How does a nanobody grip a largely helical surface where small hydrophobic patches lie among acidic and basic side chains? It has to cover the greasy parts without stranding a charge away from water or a partner. That is the problem posed by this site on an Immunity protein 63 domain-containing protein from Eubacteriales.

The target sequence, possibly a single domain of the protein: MEVKILETDELKNEMECQINSVLPDLSLNNINFSIGTDNSPEGIYIYMQNDMYHYVITEKGKVCIHRQINTEEEVLWIILNEILFQVALDYAIQNRIPGKDFRRKLFEKEIELFSKFGVNFGRRKDEEINEILKRRPYNDK

The starting nanobody: EVQLVESGGGVVQPGGSLRLSCVASRIISSKNVMAWYRQTPGNQRDWLATIFSSGSTVYADSVKGRFTVSRDNAKNTVYLQMNSLRPEDTALYYCRDDKDKYWGQGTLVTVSS

Modelled complex:
Amino acid sequence: MEVKILETDELKNEMECQINSVLPDLSLNNINFSIGTDNSPEGIYIYMQNDMYHYVITEKGKVCIHRQINTEEEVLWIILNEILFQVALDYAIQNRIPGKDFRRKLFEKEIELFSKFGVNFGRRKDEEINEILKRRPYNDK
Amino acid sequence: EVQLVESGGGVVQPGGSLRLSCVASRIISSKNVMAWYRQTPGNQRDWLATIFSSGSTVYADSVKGRFTVSRDNAKNTVYLQMNSLRPEDTALYYCRDDKDKYWGQGTLVTVSS
Repeated sequence: MEVKILETDELKNEMECQINSVLPDLSLNNINFSIGTDNSPEGIYIYMQNDMYHYVITEKGKVCIHRQINTEEEVLWIILNEILFQVALDYAIQNRIPGKDFRRKLFEKEIELFSKFGVNFGRRKDEEINEILKRRPYNDK
Repeated sequence: EVQLVESGGGVVQPGGSLRLSCVASRIISSKNVMAWYRQTPGNQRDWLATIFSSGSTVYADSVKGRFTVSRDNAKNTVYLQMNSLRPEDTALYYCRDDKDKYWGQGTLVTVSS
């Protein structure tokens, strides 16, 4: 198994290709594929530097989060979390069942969307949701 | 290396039913996440259904209400029950677990009158 670290522009193209092959209408426009530092515009940055991928969030002129990531799979996971939540939220709002916790439709759709991208992604999202539900079980009514 | 073997494919008329099986060379426990996919020539593989370690299931819209995934731990087997089959369900069907890195050979389902 070969691990190839892509340059930032190649990474962007690869992520767009993988995502749009599954869900053609999704956009990555809310993610900057460039270096993010203090005094960068506020936002989300994903880039390659020193043979490592970086995920950076800036807020009010400061880097608030900086994660180093060594696989495309984990980069894809991060990107999907940034873009699929809103898709699932819109679905849940449009498909709300009166008298039921609105999160039922939200979580069901999130698991479905992540499962489209891979068995591991579906599993990982299901596990996250189960942890949320342990703390805040569904509350119908 | 995981070796998952799909079987149960065949030729069936529209409206018919088939049950596909997925058997692993290792013990598949209730803790494994298992999924079914299908592929038509010239297209990428489409996700169909997943059964999670909890026993919860999720389905693609195209198969909801017609397909059911289930697990028999005693037989180390995961099943895909396919009902109300249509010509567009004609495809090569694959199973995967959450540890697999490679696709198996699949099992062919042909739905034709």

Every structure and binding effect here is computed, and nothing has been measured. Each candidate is built on, and compared with, the best design so far, called the incumbent. Residues are numbered sequentially along each chain, not by an antibody scheme, and all mutations are in the binder.

Problem: What does Asp97→Ile do in CDR3?

Solution: It is predicted to be beneficial and joins the incumbent. Either side chain only grazes target Val119, but isoleucine may be easier than a charge to accommodate near that hydrophobic residue. The backbone of binder Lys99 gains a hydrogen bond to target Asn120, while binder Tyr37 and Val58 lose contact with target Val119 and Glu112, respectively.

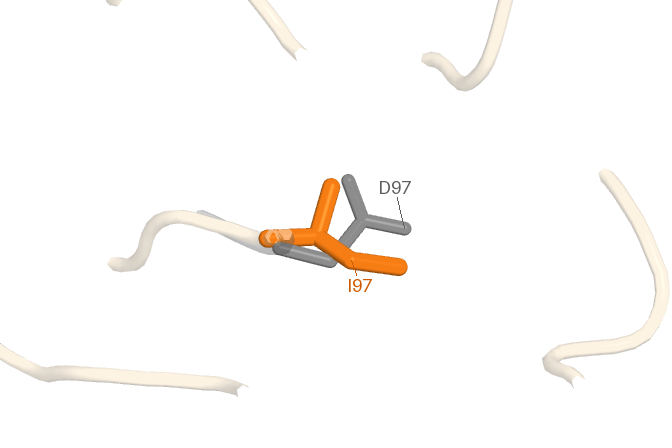
Asp97→Ile, with the old side chain gray and the new one orange; target residues, blue in these close-ups, are too distant to appear here. The close-ups each come from a single predicted structure, whose polar contacts are dashed; only those that persist from model to model count as bonds in the text.

Problem: Next door, how does Asp98→Asn fare?

Solution: This candidate is expected to be a much weaker binder. Asp98 rests against target Arg123 and forms a salt bridge with it, whereas the asparagine variant yields no reliable model of the complex. Asparagine is about the same size but uncharged, suggesting that the charge matters.

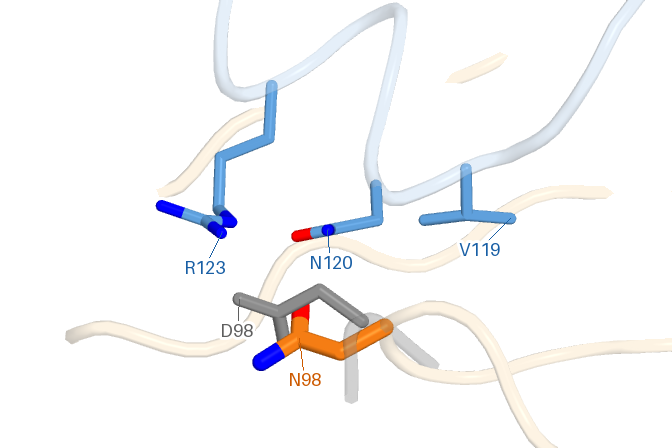
Asp98→Asn beside target Val119, Asn120 and Arg123.

Problem: What happens with Phe52→Leu in CDR2?

Solution: The mutation is expected to reduce affinity. Phenylalanine lies across target Ile111, Gly122 and Asp126, and leucine no longer reaches Gly122. Glycine leaves a helix backbone exposed, which a flat ring probably covers better than a branched chain.

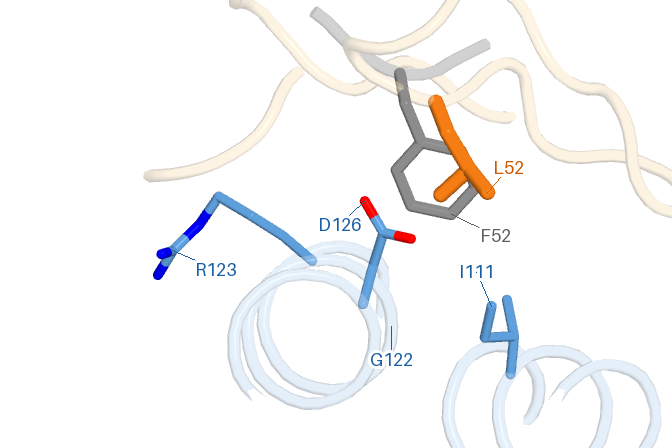
Phe52→Leu with target Ile111, Gly122, Arg123 and Asp126.

Problem: What about Val33→Glu/Arg96→Asn, in CDR1 and CDR3?

Solution: The pair is predicted to be strongly deleterious, and no dependable binding geometry emerges. Both original residues touch target Val119, and Val33 also meets Arg123. Polar replacements plausibly spoil this nonpolar packing, though their effects cannot be separated.

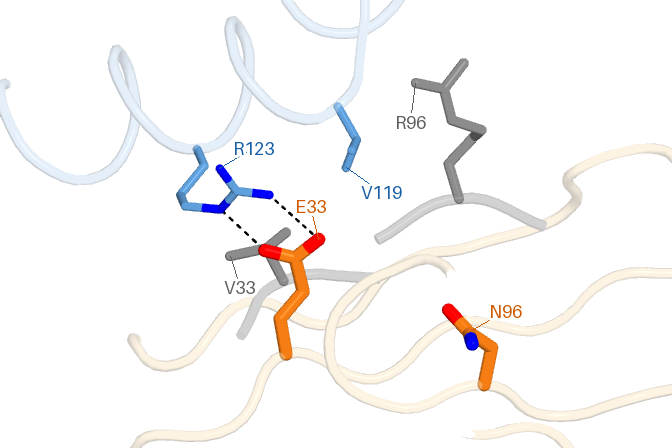
Val33→Glu/Arg96→Asn near target Val119 and Arg123.

Problem: Back in CDR2, how does Phe52→Met compare?

Solution: A large drop in affinity is expected. Methionine keeps the contact with target Asp126 but gives up Ile111 and Gly122. In this setting, a slender, flexible chain seems to leave too much hydrophobic surface uncovered.

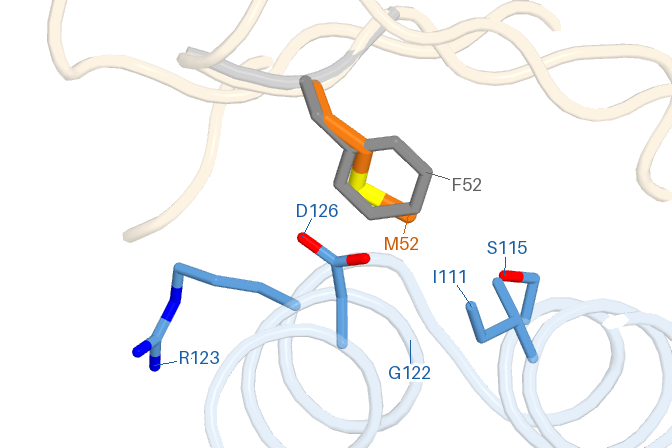
Phe52→Met with target Ile111, Ser115, Gly122, Arg123 and Asp126.

Problem: What is the effect of Ser53→Pro, also in CDR2?

Solution: It is predicted to be deleterious. Neither residue touches the target consistently, so contacts offer no explanation. Proline restricts the backbone and removes its amide hydrogen, which could disturb the loop.

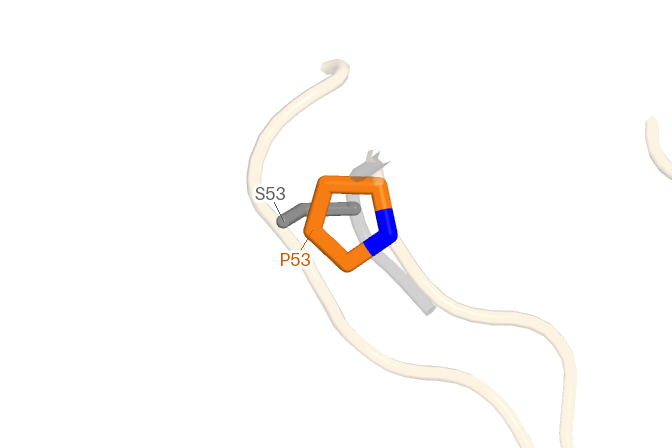
Ser53→Pro, with no target residue near enough to draw.

Problem: How does the CDR2 combination Phe52→Met/Val58→Trp perform?

Solution: This candidate is expected to be a stronger binder, and both mutations enter the incumbent. Val58 touches target Ile111, while the larger tryptophan spans Ile111 and Glu108. Met52 trades Ile111 and Gly122 for Arg123, keeping Asp126. In the binder framework, Tyr37 returns to target Val119 and Asp61 hydrogen-bonds to target Tyr91.

Since Phe52→Met alone is predicted to be strongly deleterious, tryptophan makes the difference, perhaps by supplying the coverage around Ile111 that methionine lacks.

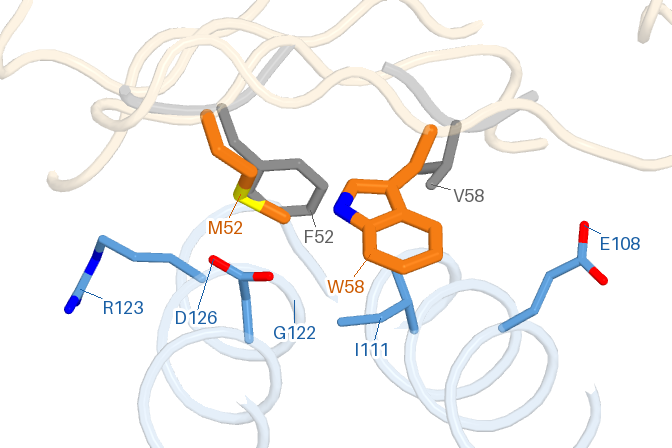
Phe52→Met/Val58→Trp with target Glu108, Ile111, Gly122, Arg123 and Asp126.

Problem: What follows from Asn32→Ser in CDR1?

Solution: It is expected to enhance affinity and is carried forward. Neither side chain makes a lasting target contact, so the effect appears indirect, possibly through loop shape. Binder Trp47 now meets target Ile111, the backbone of binder Asp61 hydrogen-bonds to target Glu112, and binder Asp98 hydrogen-bonds to the backbone of target Asn120.

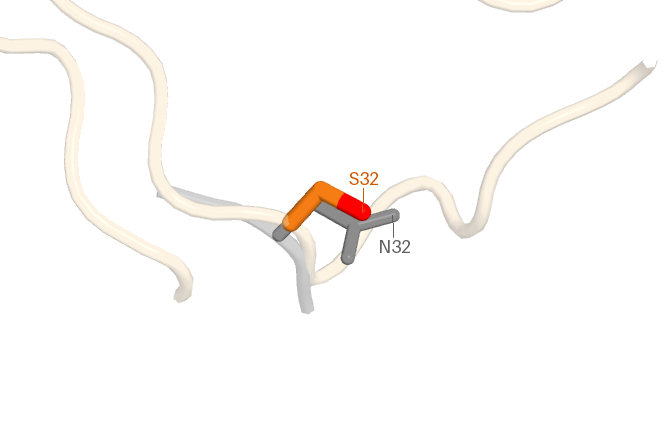
Asn32→Ser, with no target residue within drawing range.

Problem: One residue along, what does Val33→Ala do?

Solution: The result is expected to be a weaker binder. Alanine still touches target Arg123 but falls short of Val119, suggesting that valine's methyl groups fill useful space. The newly gained hydrogen bonds from binder Asp61 and Asp98 also disappear.

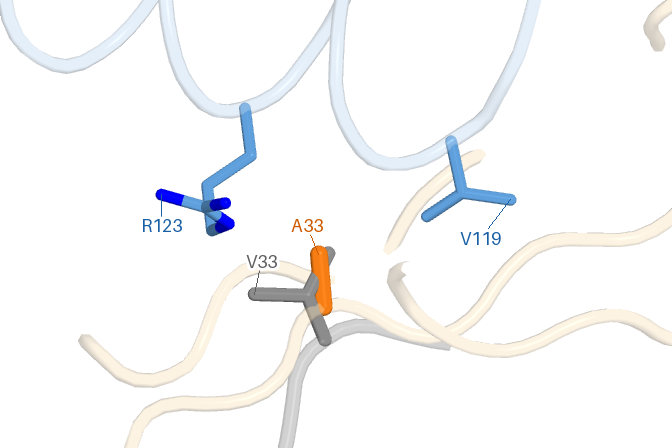
Val33→Ala beside target Val119 and Arg123.

Problem: How does the interface respond to Thr50→Leu in CDR2?

Solution: The mutation is predicted to be strongly deleterious. Threonine just brushes target Ser115, whereas leucine reaches Gly122, and binder Trp58 picks up target Phe107. However, binder Arg96 leaves target Val119, and binder Asp98 loses its hydrogen bond to Asn120 and its packing against Arg123. The new contacts seem to come at the expense of CDR3's fit.

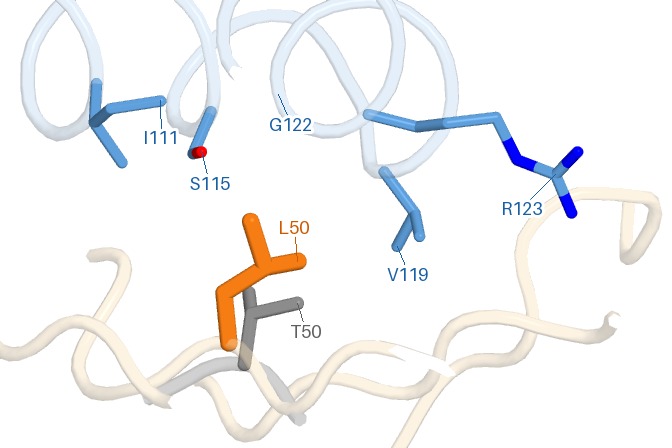
Thr50→Leu among target Ile111, Ser115, Val119, Gly122 and Arg123.

Problem: What comes of Lys31→Ser/Ser53→Pro, in CDR1 and CDR2?

Solution: Together they are expected to reduce affinity sharply. Neither original residue has a steady target contact. Ser31 makes a backbone hydrogen bond to target Arg123, which Pro53 skims, but binder Trp47 loses target Ile111 and binder Asp98 lets go of target Asn120. This candidate alone cannot tell us which mutation is responsible.

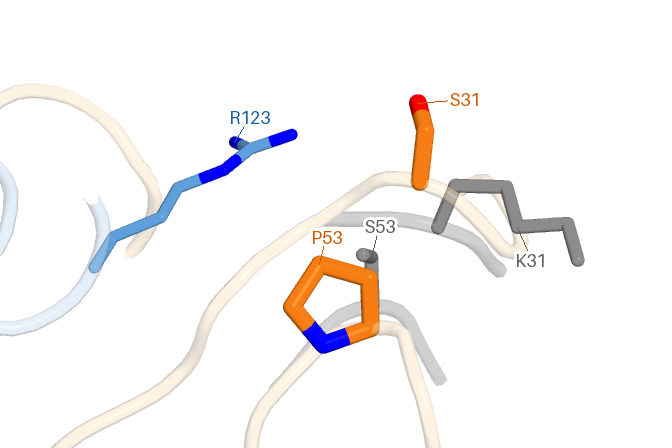
Lys31→Ser/Ser53→Pro near target Arg123.

Problem: And Ser53→Pro by itself, on the present incumbent?

Solution: A much weaker binder is expected, so proline needs no help from Lys31→Ser to produce a large predicted loss. Unlike serine, it presses against target Arg123, and binder Met52 and Lys99 gain contacts with target Ile111 and Asn120, respectively. Yet binder Asp98 again releases Asn120, and the binder Asp61 backbone loses target Glu112. Proline fares poorly in every setting tried, consistent with a backbone constraint that this loop tolerates badly.

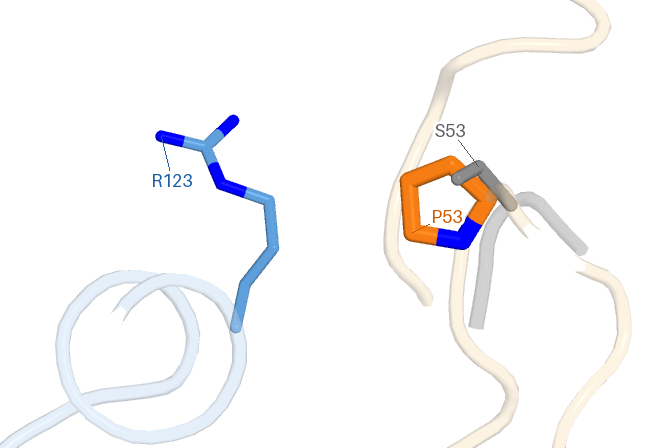
Ser53→Pro beside target Arg123.

Problem: Returning to CDR3, what does Asp98→Glu do?

Solution: It is predicted to be highly deleterious, with no trustworthy bound arrangement. Aspartate packs against target Asn120 and Arg123, hydrogen-bonding to the backbone of the former and pairing with the charge of the latter. Glutamate keeps the charge but adds a methylene. Taken with the asparagine result, this suggests that the position needs both a negative charge and a short reach.

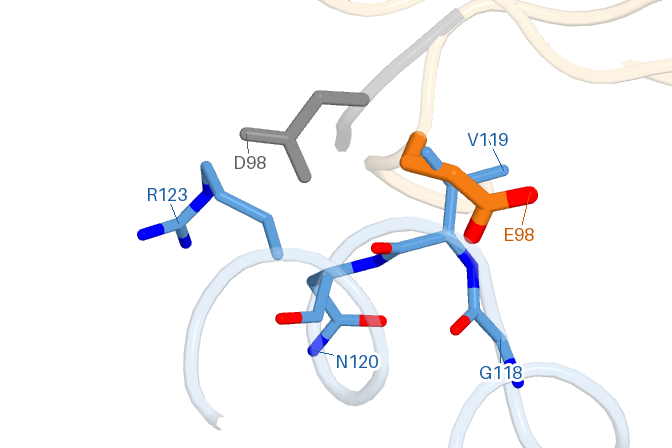
Asp98→Glu, laid onto the incumbent's pose, with target Gly118, Val119, Asn120 and Arg123.

Problem: How does Thr50→Ser fare in CDR2?

Solution: This too is expected to reduce affinity greatly. Serine grazes target Ser115 just as threonine does. Binder Gln44 gains a hydrogen bond to the backbone of target Val22, and binder Asp46 a salt bridge to target Lys116, but binder Asp98 loses its hold on Asn120 and its packing against Arg123. With larger and smaller replacements both unsettling Asp98, threonine's branched shape may support the binding surface from within.

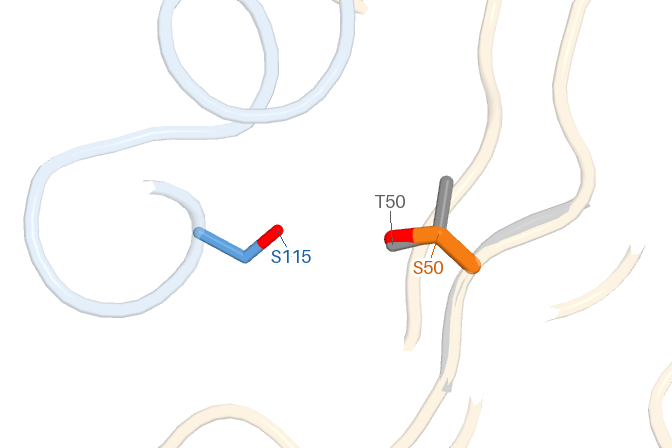
Thr50→Ser next to target Ser115.

Problem: What if Met52→Phe/Ile97→Asp restores the starting residues at these CDR2 and CDR3 positions?

Solution: The double reversion is predicted to be strongly deleterious. Phenylalanine adds target Ile111 and Gly122 to methionine's contacts, and position 97 still only grazes Val119. Meanwhile binder Trp47 loses target Ile111, Trp58 loses a hydrogen bond to target Asp126, and the Asp61 backbone loses target Glu112. The ring may crowd the tryptophans, the restored charge may be costly, or both; this candidate cannot distinguish them.

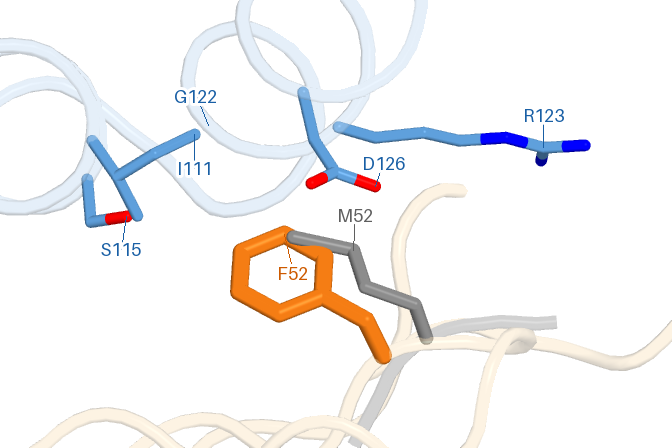
Met52→Phe with target Ile111, Ser115, Gly122, Arg123 and Asp126.

Problem: What does Trp58→Tyr do in CDR2?

Solution: It is expected to give a weaker binder. Tyrosine retains the packing on target Glu108 and Ile111 but lacks tryptophan's hydrogen bond to Asp126, suggesting that indole offers a well-placed donor as well as bulk. Binder Trp47 also loses target Ile111, and binder Asp61 loses target Tyr91. A salt bridge from binder Lys64 to target Glu112, a Lys99 backbone bond to target Asn120, and relief of the like-charge approach between Asp61 and target Glu108 apparently fail to compensate.

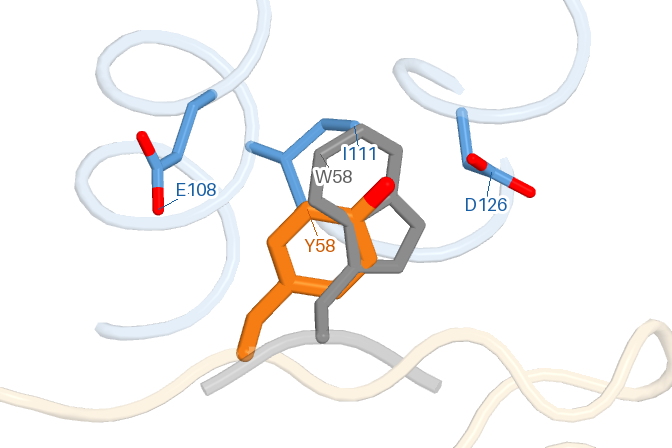
Trp58→Tyr with target Glu108, Ile111 and Asp126.

The best design overall carries Asn32→Ser/Phe52→Met/Val58→Trp/Asp97→Ile. It is expected to be a much stronger binder than the start, and its interface is modelled with confidence.

Its sequence: EVQLVESGGGVVQPGGSLRLSCVASRIISSKSVMAWYRQTPGNQRDWLATIMSSGSTWYADSVKGRFTVSRDNAKNTVYLQMNSLRPEDTALYYCRIDKDKYWGQGTLVTVSS

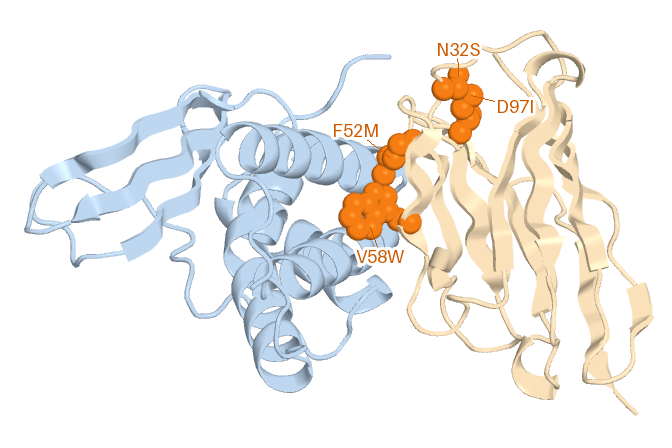
The final complex, with the target pale blue, the binder pale orange and side chains that differ from the start as orange spheres.

So what does this target want? The predictions favor a short, negatively charged side chain at binder position 98, where aspartate engages target Asn120 and Arg123. They favor nonpolar cover for target Val119, supplied by binder Val33, Ala35, Tyr37 and Arg96, with isoleucine nearby at 97. At position 58 they favor tryptophan, which covers target Ile111 and donates a hydrogen bond to Asp126. Position 52 is best judged alongside it: phenylalanine leads with Val58, while methionine is accommodated with Trp58.

The framework contributes in the model too, although it is not varied here. Binder Trp47 lies along the helix from target Ile111 to Lys116, while binder Asp61 and Lys64 pair with target Lys109 and Glu108, respectively.

Among residues with little direct contact, the predictions favor serine at 32 and threonine at 50. They argue against proline at 53, trimming Val33, making 33 and 96 polar together, and neutralizing or lengthening Asp98. Above all, they discourage new contacts that come at the cost of Asp98's fit against Asn120 and Arg123.